Variants of a minibinder against a Methylococcaceae RNA-directed DNA polymerase

The binder covers a surface of this RNA-directed DNA polymerase made of the N-terminal segment, two helical stretches and neighboring loops. Leucine, phenylalanine, tyrosine and proline lie there among histidines and charged side chains. The binder has 67 residues and three helices. All structures here are computed, and every outcome comes from a prediction about the interface rather than a measurement.

Target sequence: MKKTSLSLQEAFDSTFHHKLNFDDFLNLNLPQEYQKISNAKVNPSPKLKKYLRFLNSFVFDYVKINTNVVHSYRHEKSTYTAVVPHCHSKFFFQTDIKDFFHKITKQDVEKILDTALDNVPIYDIHQYKSELLNITTIDDILPVGFPTSPNISNSFLSDFDDALEGYCIKNEIIYTRYSDDIFLSSNAKDSLMSIQNTISDYLNELYDRRVKINAYKTKHTHKGSKIKMLGMVILPSGKISVDIKLKQQIEVLFHFYINDKDKFADYLKNHYQGDFSKVSGQLNHINTIDKSYLDKLRKKYGNFIVDSFYHQSID

Starting binder: DRPMERAVREIAREFGVDLEQLRRLARKARESLVEAAGEPPKTPDRYARFIYPVFLIALTEARRLMR

Backbone model:
């Protein structure tokens, strides 16, 4: 291995096996490469997805993220890993950030890049900062739907995550975050009493009052009540279980598959977007959380049927 | 993947990086580039071109973690 750094063009040509043109990438007509769904939500073309995923590999995977608390959009993390740390706590607090992606501006992305670009394996990357900003934002905001937006969003909250983590360590509070969802827990009731104000004060200070939590979704709960996080339930024993609505949904699907193919087709269309891979994904999620429940499904509906959906081999 | 495994051992020795850490980082980097561009051609010359950026990413991260 002769070099430990590449030009952006060398990385591009090597990644795409010399099958794509670097000048076409640099001169991309961005408005022609996505469909707007809402004010900030878009569907990028297959070509734009390839280019943005390339930029993730060489640029946006190097942005600063608090790796202790962030569980979203990371290869070794999941909704399950975000919930597990809380499973033996007595008191719980959860909230989310209001309109999260809309609050992230092109200027915010520039600040994130200013600290990241010195650490990437691309020696001429600084020459392309304007192009990076233009291809990752629409109308000066971070769009929902671009492959680059998740990493950027995780990094946007890094200063907040560092501050809140420091506070939580001092006060024996467990903190995890999944995208815009914030989860805190402790064994001391008083430690969470003013936590909403503490969170709001950090956000106001660090983001010039632009970033707010959603008051309607703020919850204080305790071990004696139903603790639901990210579609999972924390049982009093500390065991994590699949949410009852998800159980009901998958069982109705299997019931219709066996007993009424017309109702099955309608149910798949309405609850799974007609997509068998969403059923397989749901069964993979169940297997991670509660393998004994997956075995219960096999006993009730048949090994062949359940495993066919699980492996996406259903006709 | 024999060519990747040979490269992992060679680069770990050459740059003094932990072998298991580099193996993990190379697997992660490969997955990222496959997500962007699809599986590489199996022609030895074109596959060698694919391996180079995989190890550039992995080595960059490994050296960053050492510092």
């Amino acid at each position: 291995m002769k070099k430990t750094s590449l030009s952006l063009q060398e990385a591009f040509d090597s990644t795409f096996h010399h099958k794509l043109n670097f000048d076409d990438f640099l001169n991309l007509n961005l408005p022609q490469e996505y469909q707007k769904i809402s004010n900030a939500k878009v569907n990028p073309s297959p070509k734009l997805k390839k280019y943005l995923r390339f930029l993730n590999s060489f640029v946006f995977d190097y942005v600063k993220i608090n790796t202790n608390v962030v569980h979203s959009y990371r290869h070794e993390k999941s909704t399950y890993t975000a919930v597990v740390p809380h499973c033996h706590s007595k008191f719980f607090f959860q909230t989310d950030i209001k309109d999260f992606f809309h609050k992230i501006t092109k200027q915010d992305v520039e600040k994130i890049l200013d600290t990241a670009l010195d650490n990437v394996p691309i020696y001429d990357i600084h020459q392309y900062k304007s192009e990076l900003l233009n291809i990752t934002t629409i109308d000066d905001i971070l769009p929902v739907g671009f492959p680059t937006s998740p990493n950027i969003s995780n990094s946007f909250l890094s200063d907040f995550d560092d501050a809140l983590e420091g506070y939580c360590i001092k006060n024996e509070i467990i903190y995890t975050r999944y995208s815009d969802d914030i989860f805190l827990s402790s064994n001391a009731k008083d430690s969470l009493m003013s936590i909403q104000n503490t969170i709001s004060d950090y956000l106001n200070e660090l983001y010039d009052r632009r970033v707010k939590i959603n008051a309607y979704k703020t919850k204080h709960t305790h071990k004696g009540s139903k603790i639901k996080m990210l579609g999972m339930v924390i049982l009093p024993s500390g065991k994590i279980s699949v949410d009852i609505k998800l159980k009901q949904q998958i069982e109705v699907l299997f019931h219709f598959y066996i007993n009424d193919k017309d109702k099955f087709a309608d149910y798949l269309k309405n609850h799974y977007q007609g997509d068998f891979s969403k059923v397989s994904g749901q069964l993979n999620h169940i297997n991670t959380i509660d393998k004994s429940y997956l075995d219960k499904l096999r006993k009730k509906y048949g090994n062949f049927i359940v495993d066919s959906f699980y492996h996406q081999s259903i006709d | 993947d024999r060519p990747m495994e040979r490269a992992v051992r060679e680069i770990a020795r050459e740059f003094g990086v932990d072998l298991e850490q580099l193996r993990r980082l190379a697997r992660k980097a490969r997955e990222s580039l496959v997500e962007a561009a699809g599986e590489p051609p199996k022609t030895p010359d074109r596959y060698a071109r694919f391996i180079y950026p995989v190890f550039l990413i992995a080595l960059t991260e490994a050296r960053r973690l050492m510092r």

Each mutant is built on the reference, the best design so far, and compared with it. The starting binder is the first reference, and all edits are to the binder.

A36D puts a carboxylate on helix 2, where Ala36 rests against target Arg53. The mutant ranks worse and is set aside. The calculation cannot place it reliably on the target. Despite the nearby positive charge, the site may be too snug for an aspartate to stay hydrated.

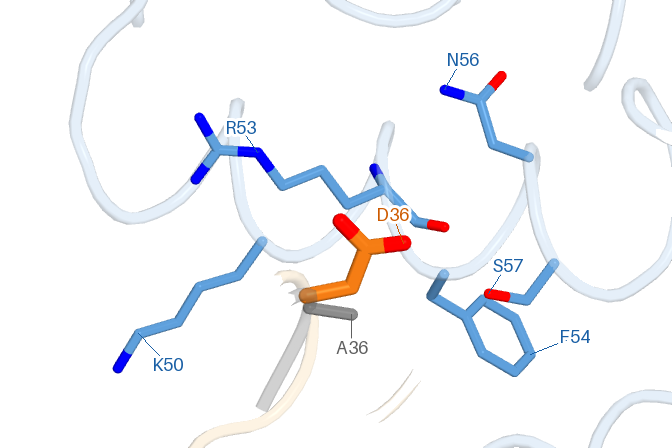
A36D laid onto the reference pose near target Arg53 and Phe54, with the old side chain gray, the new one orange and target residues blue. Each close-up shows one of several predicted models, with close polar atoms joined by dashes; a bond that most other predictions lack is treated as absent in the text.

F55M changes a helix 3 phenylalanine that lies against target Met1. It outperforms the reference in silico by a wide margin and is carried forward. Met55 only grazes that methionine, so direct contact does not explain the gain. Elsewhere, binder Glu39 forms a salt bridge with target Lys19, although binder Lys42 and Arg46 also approach that lysine. Removing the rigid ring may let the binder settle differently.

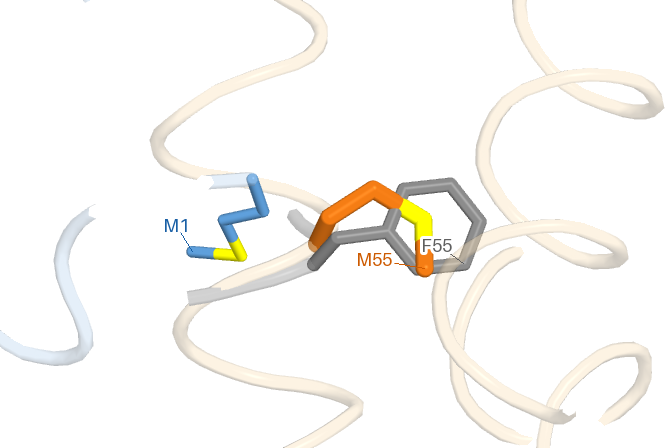
F55M beside target Met1.

F50H alters another helix 3 ring, which contacts target Thr15 and His17. The calculation strongly disfavors it, and Phe50 stays. His50 merely brushes target Ser14, and the salt bridge to target Lys19 disappears. New helix 2 contacts with target Ser57 and Thr15 apparently do not compensate. Histidine is probably too small and polar to replace the phenyl ring.

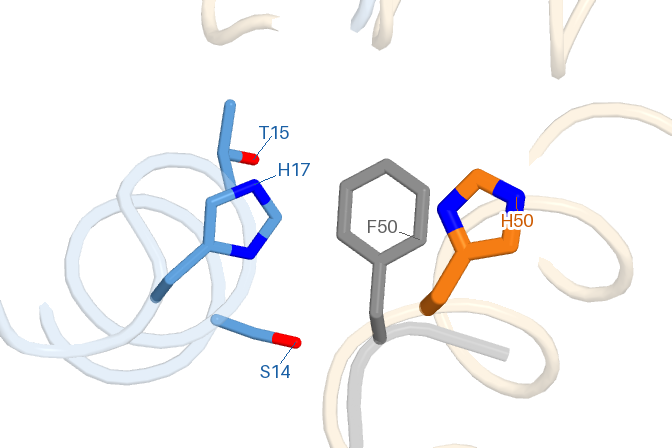
F50H with target Ser14, Thr15 and His17.

Y52K replaces the helix 3 tyrosine that touches target Met1 and Leu6. The edit is predicted to be tolerated, with no real gain, so the reference stands. Lys52 keeps the contact with target Leu6, suggesting that its aliphatic stem can do enough of the ring's job.

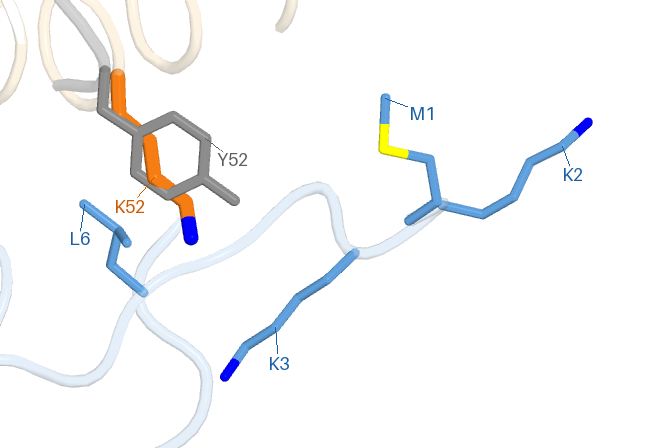
Y52K among target Met1, Lys2, Lys3 and Leu6.

P41M falls in the loop between helices 2 and 3, where the proline leans on target His17. This mutant ranks far worse and is dropped. No dependable bound model emerges. Because proline restricts the backbone, a plausible cause is loss of the loop's shape.

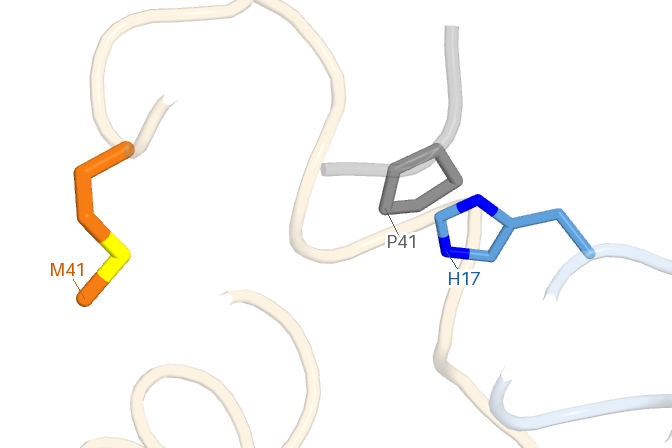
P41M laid onto the reference pose beside target His17.

R46N removes a helix 3 charge that sits near the equally positive target Lys19. The mutant ranks better and becomes the reference. Asn46 settles against target His17, binder Glu39 gains a backbone hydrogen bond to that histidine, and binder Ala36 reaches target Phe54. Binder Lys42 also stops crowding target Lys19. Reduced repulsion likely outweighs a lost hydrogen bond from binder Arg49 to target His18.

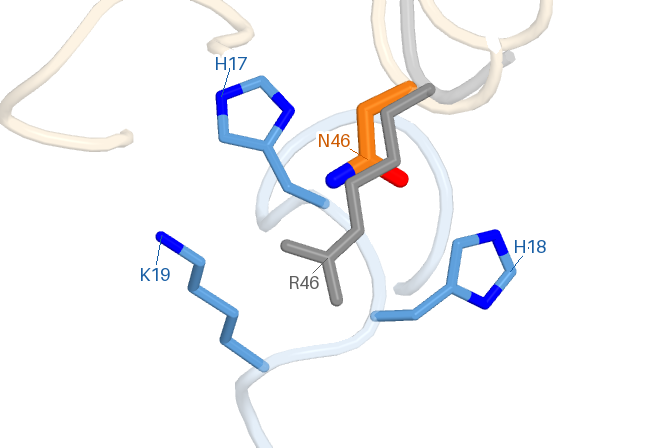
R46N with target His17, His18 and Lys19.

E14D/M55R changes positions on helices 1 and 3, both in only faint contact with target Met1. The pair is predicted to be severely damaging, and neither edit is kept. Asp14 has no lasting partner, Arg55 lies close to target Lys2, and binder Phe15 leaves target Thr4. Repulsion from the lysine is a reasonable suspect, but the shortened acid may contribute too.

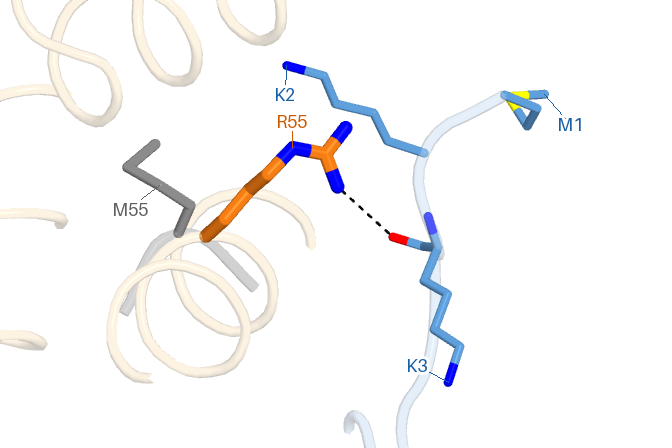
M55R near target Met1, Lys2 and Lys3.

K28R/E61H edits a helix 2 lysine that touches target His75 and a helix 3 glutamate with no consistent partner. The calculation favors this mutant, and both edits enter the reference. Arg28 retains target His75 and adds a salt bridge to target Glu76. His61 meets target Asp61 and Tyr62, while binder Arg64 hydrogen-bonds to that tyrosine's backbone. Arginine's reach and the removal of an acid near target Asp61 could both help, and their effects cannot be separated.

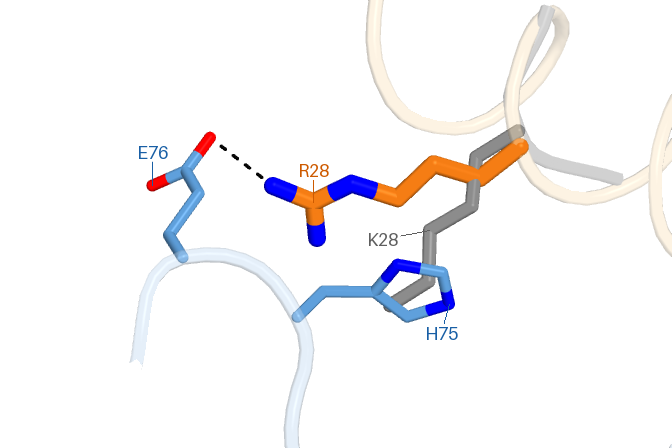
K28R with target His75 and Glu76.

N46S shortens the asparagine resting on target His17. The ranking hardly moves, and Asn46 remains. Serine only skims the histidine, which suggests that the earlier gain at this position owes more to removing arginine than to asparagine's own contact.

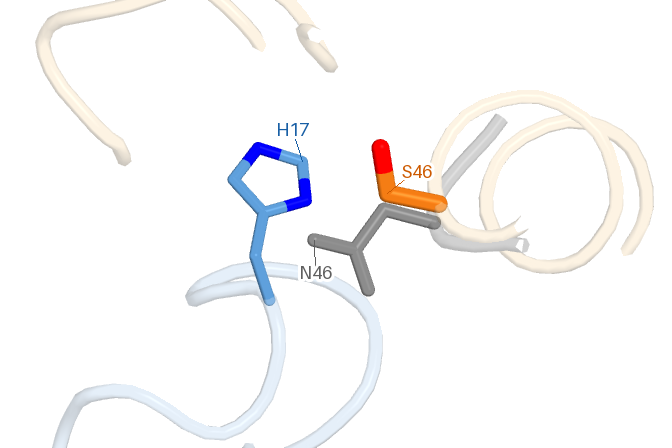
N46S beside target His17.

I11V trims a helix 1 isoleucine in contact with target Met1. It performs about as well as the reference in silico and is not adopted. Valine still reaches that methionine, and binder Met55 now closes on it too, so the extra carbon seems dispensable.

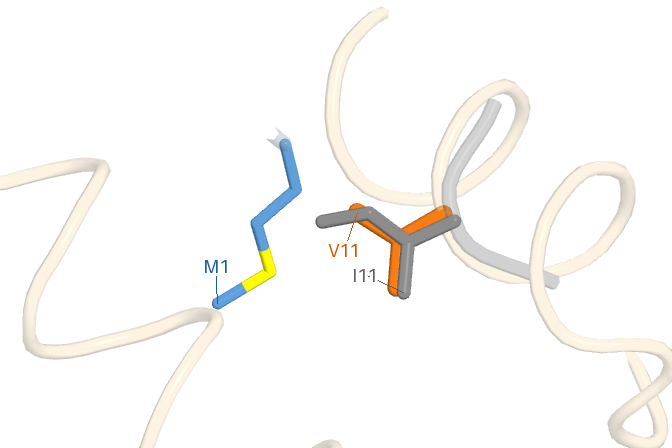
I11V beside target Met1.

A36F/F50S enlarges the alanine next to target Arg53 and Phe54 and shrinks the phenylalanine on target His17. Together the edits are expected to hurt, leaving the reference unchanged. Phe36 extends to target Thr15 and Phe16, but Ser50 scarcely reaches the target. Binder Leu33 loses target Phe58, and the salt bridge to target Lys19 breaks. A cost from removing Phe50 would agree with F50H, though bulk at position 36 could also displace helix 2.

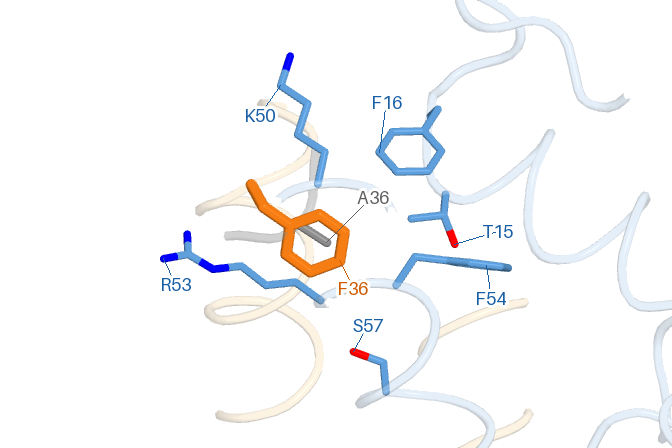
A36F among target Thr15, Phe16, Arg53 and Phe54.

L56R changes a helix 3 leucine nestled among target Met1, Thr4, Ser5, Leu6 and Pro121. The mutant underperforms badly in silico and is discarded. Its position on the target is uncertain. Presumably this largely nonpolar pocket cannot accommodate a long, charged side chain.

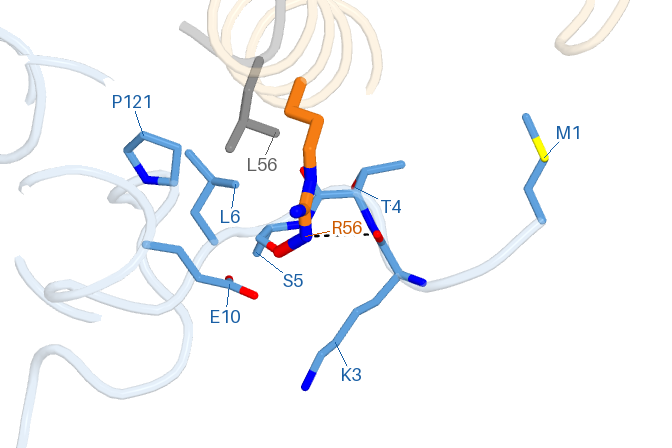
L56R laid onto the reference pose among target Met1, Thr4, Ser5, Leu6 and Pro121.

E35R reverses the charge of a helix 2 glutamate that forms a salt bridge with target Arg53. The calculation is essentially indifferent, and Glu35 stays. Arg35 still lies along the target arginine despite their like charges. Solvent may screen this pair, leaving little to gain or lose from charge.

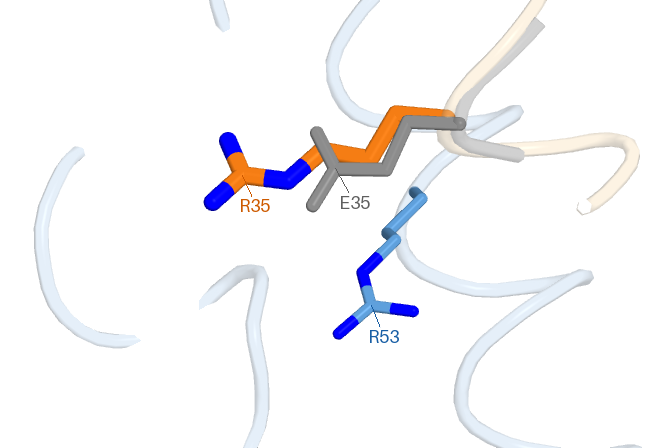
E35R beside target Arg53.

P53L replaces a proline within helix 3 that contacts target Ser14 and Phe58. The edit is predicted to be advantageous and joins the reference. Leu53 keeps those partners and adds target Thr15. Binder Met55 and Thr60 gain target Met1 and Val120 respectively, while binder Pro41 and Phe50 come away from target His17. Leucine probably fills the space more fully and may also make the helix more regular.

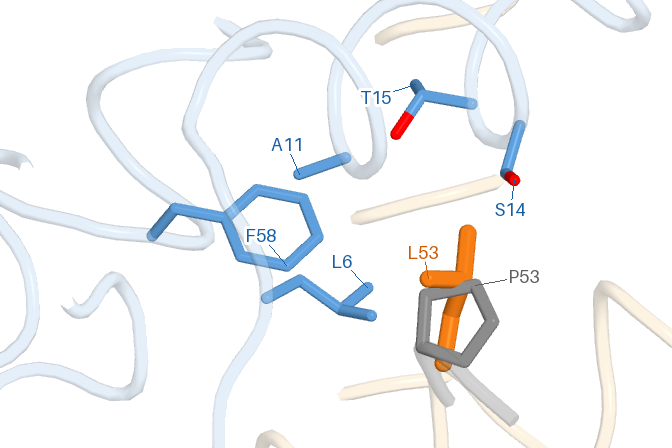
P53L among target Ser14, Thr15 and Phe58.

I11T introduces a hydroxyl where the helix 1 isoleucine meets target Met1. It ranks about level with the reference and is not retained. Thr11 makes only glancing contact, but binder Leu59 picks up the target methionine, perhaps covering the loss.

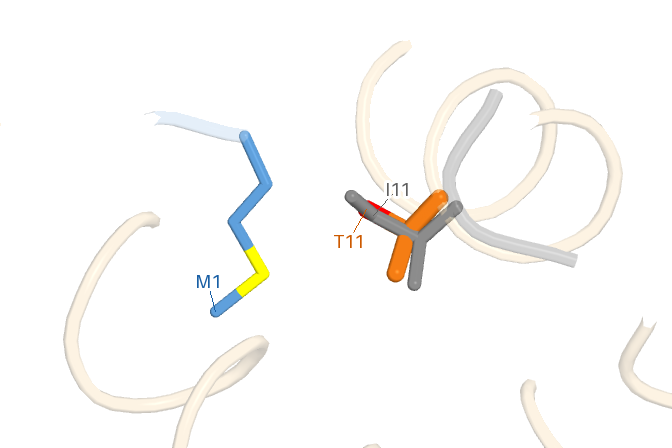
I11T beside target Met1.

L56F puts a ring in place of the leucine held between the target's N-terminal segment and Pro121. It is disfavored by the calculation, so Leu56 stays. Phe56 gains target Phe58 but loses Met1. Other binder residues lose contact with target Thr4, Ser57 and Phe54, and binder Lys42 again nears target Lys19. The pocket seems to accept a larger nonpolar group more readily than a charge, but at the price of shifting the binder.

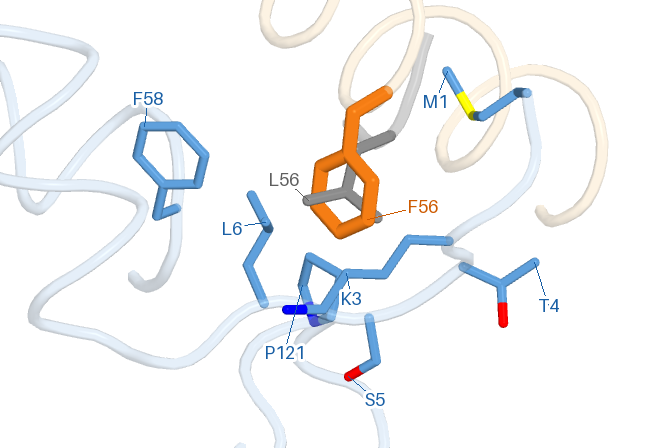
L56F among target Thr4, Ser5, Leu6, Phe58 and Pro121.

The best design of the series carries K28R/R46N/P53L/F55M/E61H. It ranks far better than the start, and its interface is predicted with confidence.

Final binder: DRPMERAVREIAREFGVDLEQLRRLARRARESLVEAAGEPPKTPDNYARFIYLVMLIALTHARRLMR

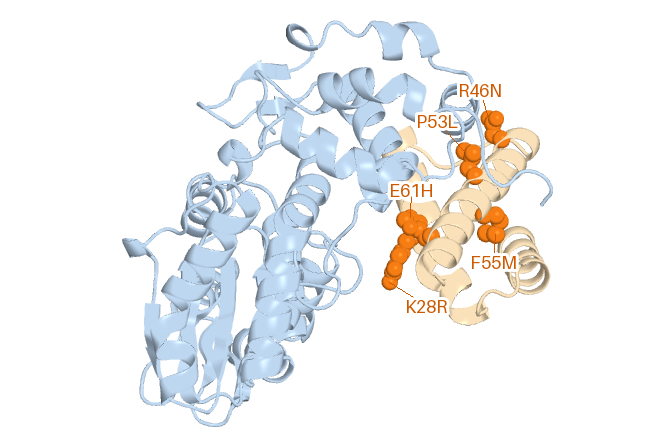
The final complex, with the target pale blue, the binder pale orange and side chains that differ from the start as orange spheres.

The predictions favor a binder that lays nonpolar helix 3 side chains across target Leu6, Phe58 and Pro121. Binder Leu53, Leu56 and Ile57 form this center, with leucine preferred over proline at 53 and over arginine or phenylalanine at 56. Methionine suits position 55 much better than phenylalanine. Binder Pro41 and Phe50 also appear worth keeping, although their substitutions all precede P53L, after which neither rests on target His17.

Around that center, the favored design pairs binder Glu39 with target Lys19 and has a small, neutral, polar residue at 46. Binder Arg28 and His61, favored as a pair, face target Glu76 and Asp61. Binder positions 11, 35 and 52 tolerate the edits tried. The calculations argue against aspartate at 36, charge or extra bulk at 56, and positive charge beside target Lys19. Less certainly, since the evidence comes from paired edits, they also discourage a large ring at 36 and arginine at 55 beside target Lys2.